# Designing a minibinder against a PqqD family protein

The target is a PqqD family protein, or possibly one domain of it, from an unclassified bacterium.

Target sequence: MLSRLFNRQAQRFAGIDFLDLIPVGGVPYERDPADQRVVLLMPRYRDFFFGRLIQPRLGPEKRFVRMKLDARGSYLWGQMDGRRRIGDLVAGFREAFPEDGAQAPERISGYLYNMYEQKLLIFKNLR

Its site combines strand residues, including L40, M42, V65 and M67, with helix residues such as L76, F93, Y111 and M115. Arginines lie among these largely nonpolar side chains, including R44 and R46 in a loop and R72 and R107 in helices.

The binder is an 87-residue minibinder. Starting sequence: GRKKRMKELAEEIKSLVEEEEFGKAREFLDELEEIVEQIEKKEAFKEPLKNLAKALERGDYELALVRVNNVERLVNVYIVLSAFEPD

This is the structural model for those sequences.
Amino acid sequence: MLSRLFNRQAQRFAGIDFLDLIPVGGVPYERDPADQRVVLLMPRYRDFFFGRLIQPRLGPEKRFVRMKLDARGSYLWGQMDGRRRIGDLVAGFREAFPEDGAQAPERISGYLYNMYEQKLLIFKNLR
Amino acid sequence: GRKKRMKELAEEIKSLVEEEEFGKAREFLDELEEIVEQIEKKEAFKEPLKNLAKALERGDYELALVRVNNVERLVNVYIVLSAFEPD
């Protein structure tokens, strides 16, 4: 029973090559006209009380916290079209940022997994 | 580094709020505010940090807990989204 609780995420990923997952953005976003970087619009309140009762009643400008991505994050977010697998994103990233070297697959995979954990994206083909 | 300190501060403030040590929580919040002024993404933190400070000054336990959880979430998101940045 306890191992089931601690392994809930591991069970979802069992038998899956992470590079085969298809990420899809899970929050609204804008592009900054000055530099074309992605700005994520994260819900301001996520807790049960404020997230369910207050957030929907706020005006549009007060519903979100704006979190601007760097150039590499903006590239990855922009390439997430609901069809590309993570492996495809890694390949494109290596062409766009060749200076990041051989560790790009691990860094990108970790980055996307961490975004998934923060509920900023989902994986379309994850049960 | 700076990201590590931000995470430690968010966790410490939350622990102190849970113990209703609002004065001590405010002291750590002051340090977090100083660090946030040095990062590019400081505008995302402005209102959340201000709202936590107000909750601590009022001594409102339930509100302070909600506000510190929100600050902790934003620190964690900032750390994730800035993973390609040096520091």
């Amino acid at each position: 029973m306890l191992s089931r609780l601690f392994n809930r995420q591991a069970q979802r990923f069992a038998g899956i090559d992470f590079l085969d997952l298809i990420p899809v953005g899970g929050v609204p976003y804008e592009r900054d006209p000055a530099d074309q970087r992605v700005v994520l619009l994260m819900p301001r309140y996520r807790d049960f009380f404020f997230g369910r009762l207050i957030q929907p009643r706020l005006g549009p400008e007060k519903r979100f916290v704006r979190m601007k991505l760097d150039a590499r994050g903006s590239y990855l977010w922009g390439q997430m079209d609901g069809r590309r697998r993570i492996g495809d994103l890694v390949a494109g990233f290596r062409e766009a940022f060749p200076e990041d070297g051989a560790q790009a697959p691990e860094r990108i995979s970790g980055y996307l997994y961490n975004m998934y954990e923060q509920k900023l994206l989902i994986f379309k083909n994850l049960r | 580094g700076r990201k590590k300190r931000m995470k430690e501060l968010a966790e410490e403030i939350k622990s102190l709020v849970e113990e209703e040590e609002f004065g001590k929580a405010r002291e750590f919040l002051d340090e977090l505010e100083e660090i946030v002024e040095q990062i590019e993404k400081k505008e995302a933190f402005k209102e959340p940090l201000k709202n936590l400070a107000k909750a601590l000054e009022r001594g409102d336990y339930e509100l302070a807990l909600v506000r510190v959880n929100n600050v902790e979430r934003l620190v964690n998101v900032y750390i994730v989204l800035s993973a390609f940045e040096p520091d």

Its helices 3 and 4 and nearby loops face the site. All structures and effects on binding here are computed, not measured. Each design is compared with the template, the best design so far. Edited residues belong to the binder, and their contact partners to the target.

## F84E

Binder F84, in the loop after helix 4, packs against target R72, L76, F93, R107 and Y111. With F84E, predicted binding suffers badly. The variant has no reliable pose, so its contacts cannot be read. Glutamate might seem to suit the arginines, but it probably cannot replace a ring among nonpolar neighbours.

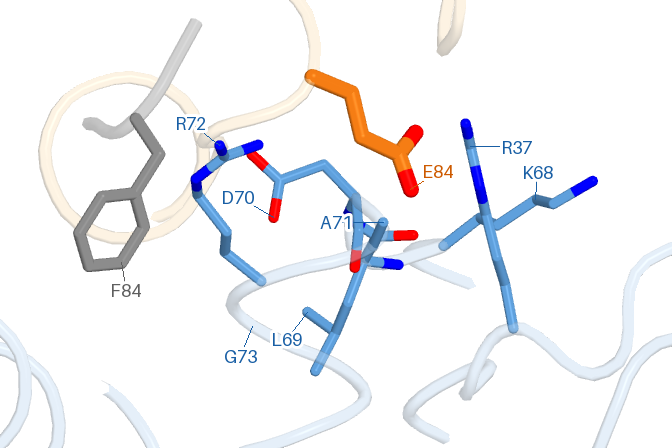
F84E laid onto the template's pose near target D70, R72 and G73, with the old side chain gray, the new one orange and target residues blue. Throughout, dashed lines are the polar contacts of just the one model drawn; the text goes by what most predictions agree on, which may be fewer bonds.

## L63Y

Binder L63, on helix 4, rests against target F50. In the L63Y variant, modelled binding is about as strong as in the template. Tyrosine finds no lasting partner, which suggests that the leucine contact contributes little.

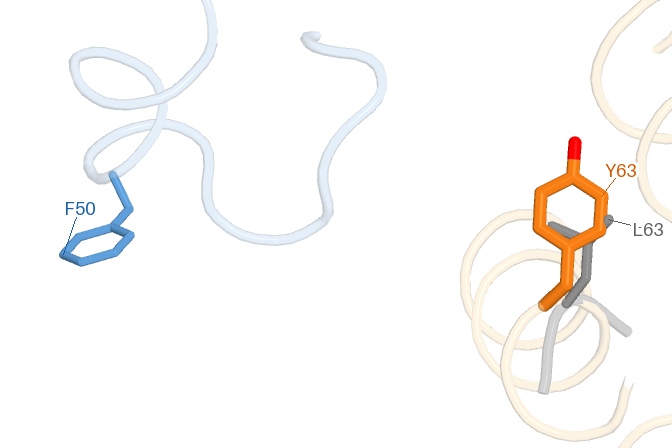
L63Y beside target F50.

## Y78F

Binder Y78, also on helix 4, grazes target M67. Y78F removes its hydroxyl and leaves predicted binding essentially as is. Phenylalanine makes the same faint contact, while binder R67 gains packing against target Y45. The hydroxyl appears dispensable.

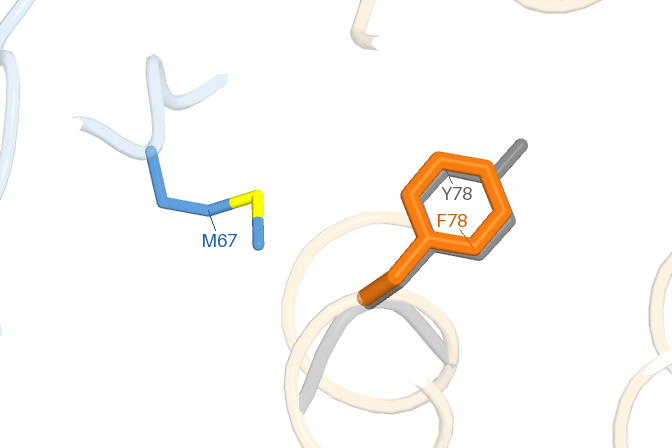
Y78F beside target M67.

## E47D

Binder E47, on helix 3, forms a salt bridge with target R44. After E47D, predicted binding is largely unaffected. The shorter aspartate only brushes R44 and K62, so this salt bridge seems to matter little.

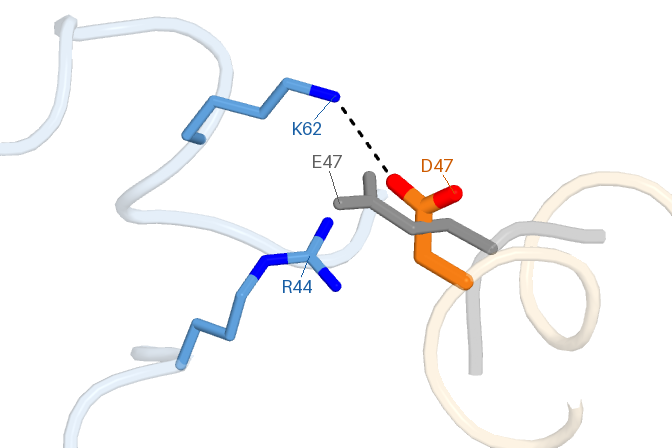
E47D with target R44 and K62.

## F84H

This edit puts histidine in place of the phenyl ring lying among target L76, F93, Y111 and the arginines R72 and R107. The F84H variant is predicted to bind far more weakly than the template, and no dependable pose emerges. A ring alone is evidently not enough, perhaps because histidine is smaller and more polar.

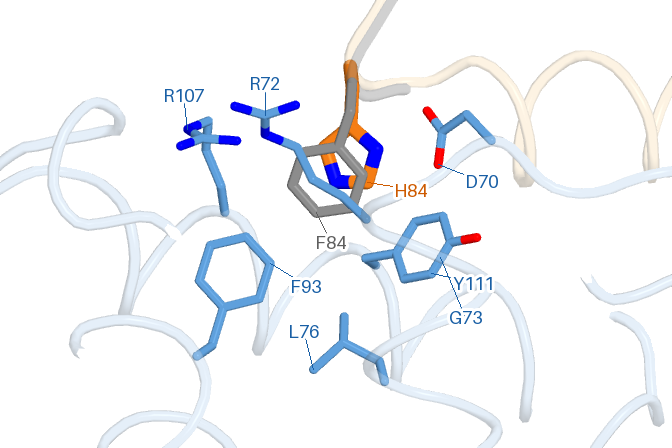
F84H among target R72, L76, F93, R107 and Y111.

## N70E

Binder N70, on helix 4, lightly touches target R44. N70E strengthens predicted binding and becomes the template. Glutamate skims R44 and Y45, and binder Y78 now packs against target M67. A negative charge may suit this arginine-bearing loop, although no salt bridge appears and the contacts do not fully explain the gain.

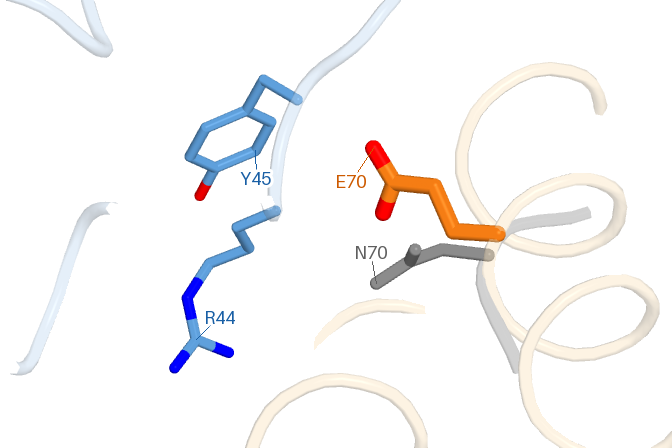
N70E near target R44 and Y45.

## A83L

Binder A83, in the loop after helix 4, sits against target Y111. With A83L, predicted binding suffers. Leucine still meets Y111, and binder L63 gains contact with target F50, so the contacts offer no clear cause. The extra bulk might disturb how neighbouring binder F84 settles.

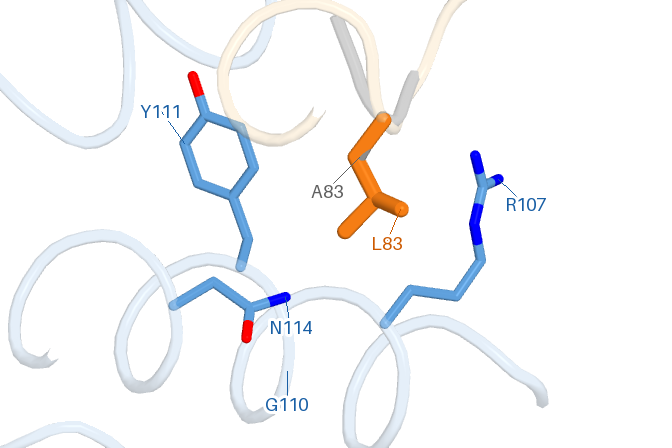
A83L near target R107, G110, Y111 and N114.

## P48D

Binder P48, on helix 3, makes only glancing contact with target R44. In the P48D variant, predicted binding is much stronger, and this design becomes the template, retaining N70E.

Aspartate packs against R44 and forms a salt bridge with it. Binder A44 and F45 gain packing on target M67, and binder E47 on R44, while binder K41 and Y78 lose theirs on M67. The charge pair is a likely cause. Removing proline may also let the helix settle differently, and this edit cannot separate the two effects.

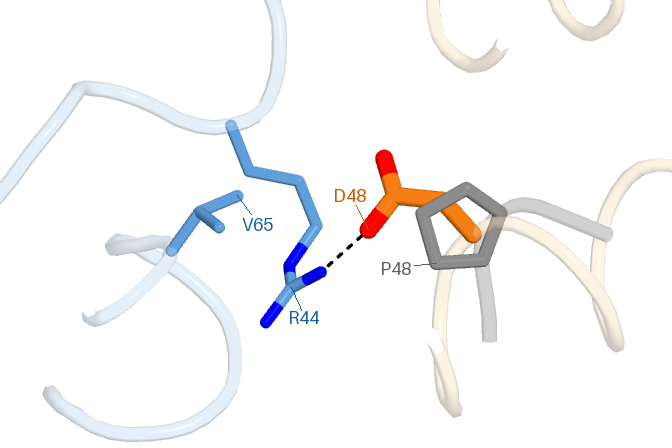
P48D with target R44 and V65.

## F84M

Here a flexible, nonpolar chain replaces the ring that contacts target R72, L76, F93, R107 and Y111. F84M weakens predicted binding. Methionine keeps most of these partners and adds a hydrogen bond from its backbone to R107, but it misses L76. Binder L74 also loses contact with target M67. Nonpolar character seems to preserve the pose, while the broad phenyl ring probably fills the pocket better.

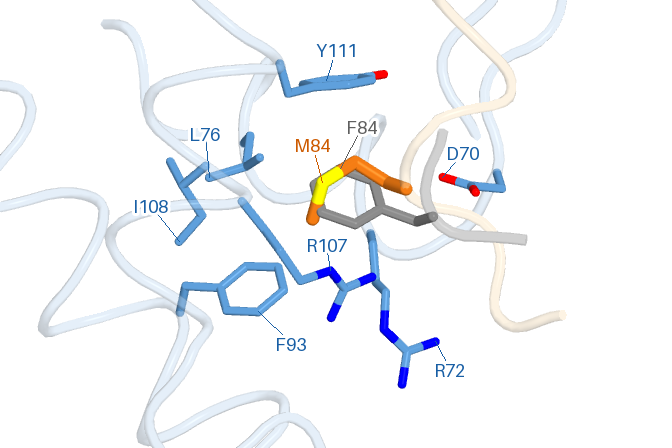
F84M among target R72, L76, F93, R107 and Y111.

## V66A

In the current template, binder V66 on helix 4 just reaches target D47. With V66A, modelled binding hardly changes. Alanine has no consistent partner, and binder E70 loses packing against target Y45. Position 66 appears peripheral.

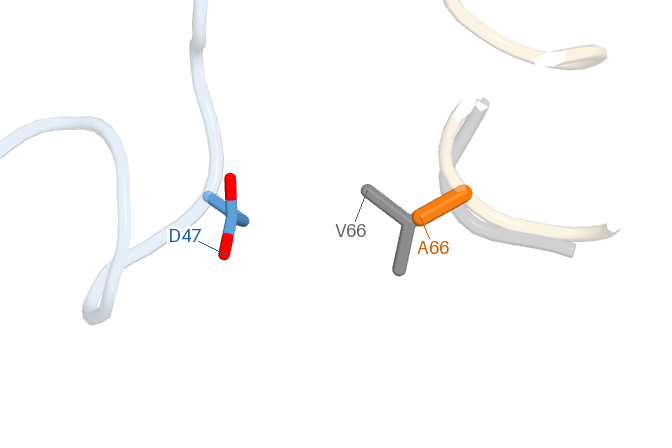
V66A near target D47.

## R73Q

Binder R73, on helix 4, hydrogen-bonds to the backbone of target P43 and packs against R46, despite their like charges. The R73Q variant is predicted to bind more weakly than the template. Glutamine gives up both interactions and only grazes Q118. Binder F45 also loses packing on target M67, and binder R67 on target Y45. Glutamine may be too small to lie against R46, a loss that easing the repulsion apparently does not repay.

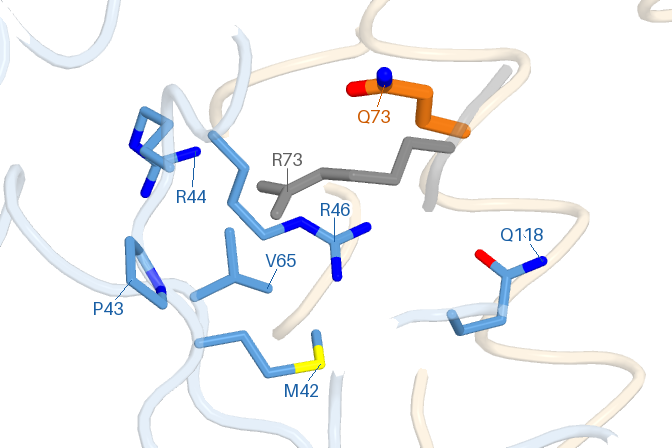
R73Q near target P43, R44, R46 and Q118.

## F84D

This edit places a short acid where binder F84 packs between target R72, L76, F93, R107 and Y111. F84D sharply weakens predicted binding. Aspartate retains only a faint contact with R107. Binder L74, V80 and L81 lose packing on target M67, M115 and L40, respectively. Emptying this pocket seems to loosen helix 4 as well.

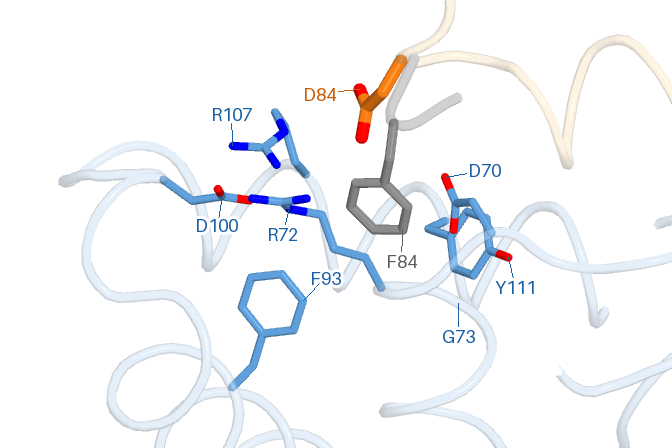
F84D among target R72, F93, R107 and Y111.

## K41N

Binder K41, in a loop before helix 3, hydrogen-bonds to the backbone of target K68. With K41N, predicted binding improves, and the edit joins N70E+P48D in the template. Asparagine keeps the hydrogen bond and adds packing against M67 and K68, although binder R67 loses contact with target Y45. A short, neutral side chain may fit more closely here, and it removes a positive charge near target R66 and K68.

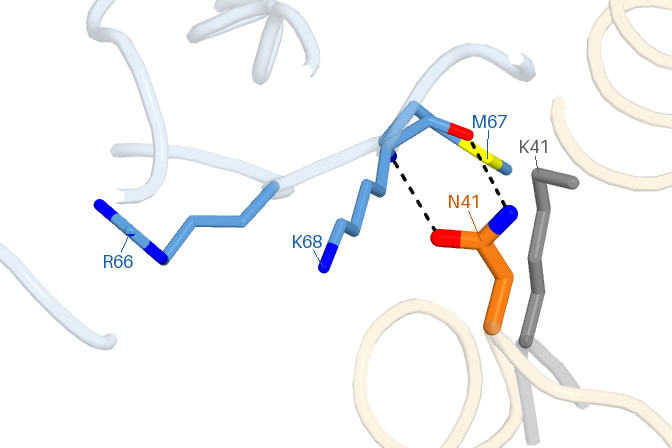
K41N beside target R66, M67 and K68.

## R73F

Binder R73 now hydrogen-bonds to the backbone of target P43 and R44, and still lies against R46. In the R73F variant, modelled binding roughly matches the template. Phenylalanine keeps the R46 packing without the hydrogen bonds, while binder L74 and V77 lose contact with target M67.

Taken with R73Q, this suggests that a side chain large enough to lie against R46 matters here. An aromatic face suits an arginine partner and brings no repulsion, which may offset the lost bonds.

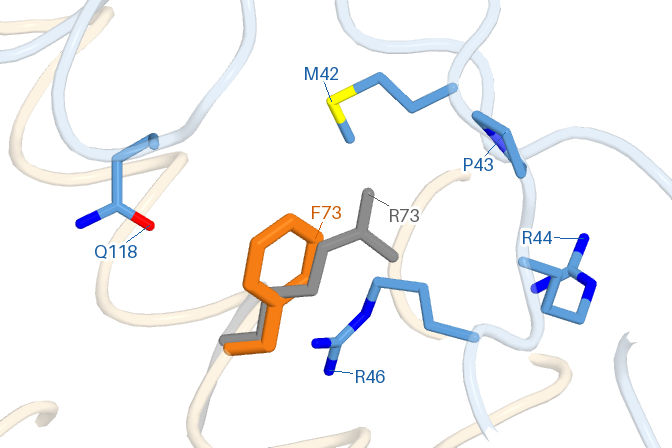
R73F near target P43, R44 and R46.

## Y78M

Binder Y78 again sits at the edge of target M67. Y78M leaves predicted binding about where it was. Methionine touches M67 just as lightly, while binder R73 loses its hydrogen bond to target R44 and binder L81 its packing on target L120. With so little contact, position 78 apparently needs no ring.

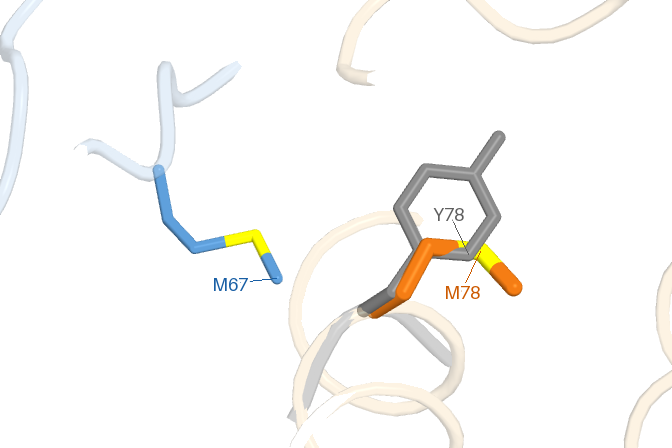
Y78M beside target M67.

## A44V

Binder A44, on helix 3, packs against target M67. With A44V, predicted binding suffers greatly. Valine still contacts M67, but binder N41 loses packing on target K68, binder F45 on M67, and binder E47 on R44. The branched side chain probably acts as a wedge, holding this part of the binder away from the target.

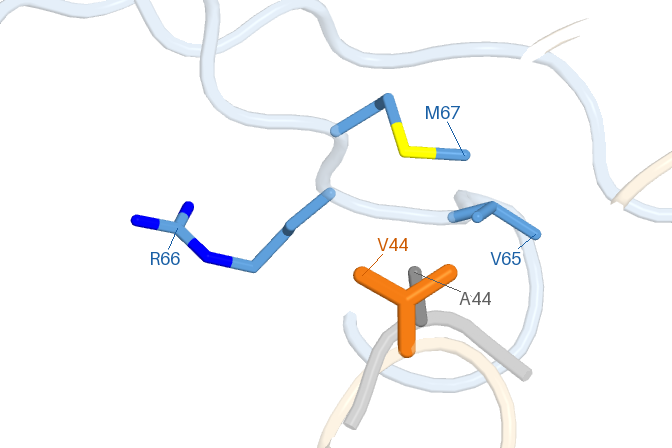
A44V against target V65, R66 and M67.

## E47W

Binder E47 packs against target R44 and K62 in this template. The E47W variant is predicted to bind about as strongly. Tryptophan keeps both contacts. Binder E70 gains packing on R44 and is no longer close to the like-charged target D47, while binder N51 and R73 lose hydrogen bonds to target Y45 and R44. These changes may balance out, and position 47 appears tolerant in both size and charge.

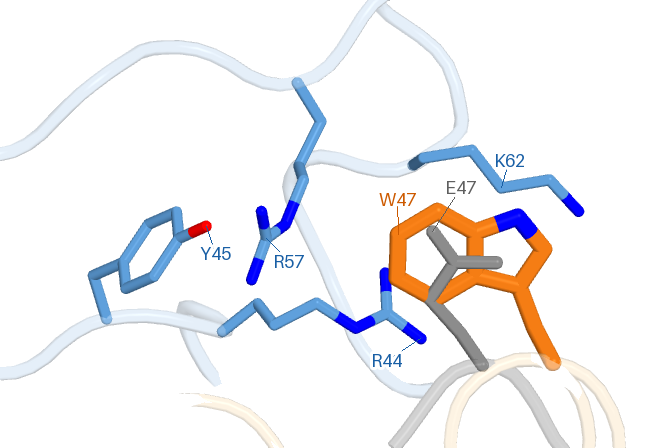
E47W near target R44, Y45, R57 and K62.

## The final design

The best design overall carries K41N+P48D+N70E. It is predicted to bind far better than the starting design, with a confidently modelled interface.

Final sequence: GRKKRMKELAEEIKSLVEEEEFGKAREFLDELEEIVEQIENKEAFKEDLKNLAKALERGDYELALVRVNEVERLVNVYIVLSAFEPD

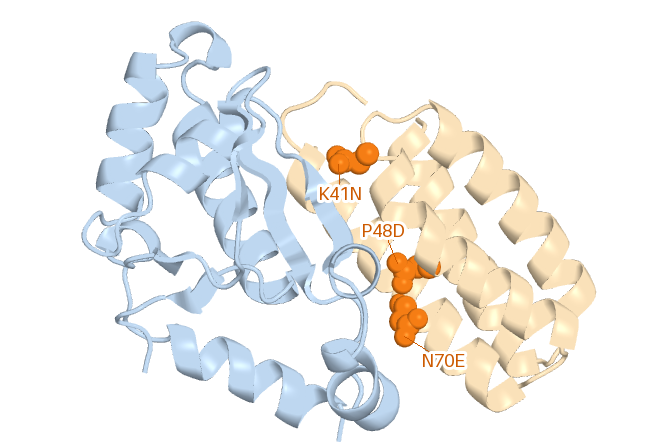
The final complex, with the target pale blue, the binder pale orange and the side chains that differ from the start as orange spheres.

## What this target wants from a binder

The predictions favor phenylalanine at binder position 84, in the pocket lined by target L76, F93 and Y111. Methionine is a poorer fit, and histidine and the acids are far poorer despite the flanking arginines. Binder L74, V77, V80 and L81 extend the nonpolar contact across target M42, V65, M67 and M115, though no edit tests them.

Near target R44, the predictions favor acids: aspartate at binder position 48 gives the largest gain, and glutamate at 70 also helps. Asparagine is preferred to lysine at 41, beside target K68. At 73, arginine or phenylalanine can lie against target R46, whereas glutamine falls short.

Added bulk is best avoided at binder positions 83 and especially 44, where alanine is favored. Positions 47, 63, 66 and 78 accept the edits tried, with little change in predicted binding.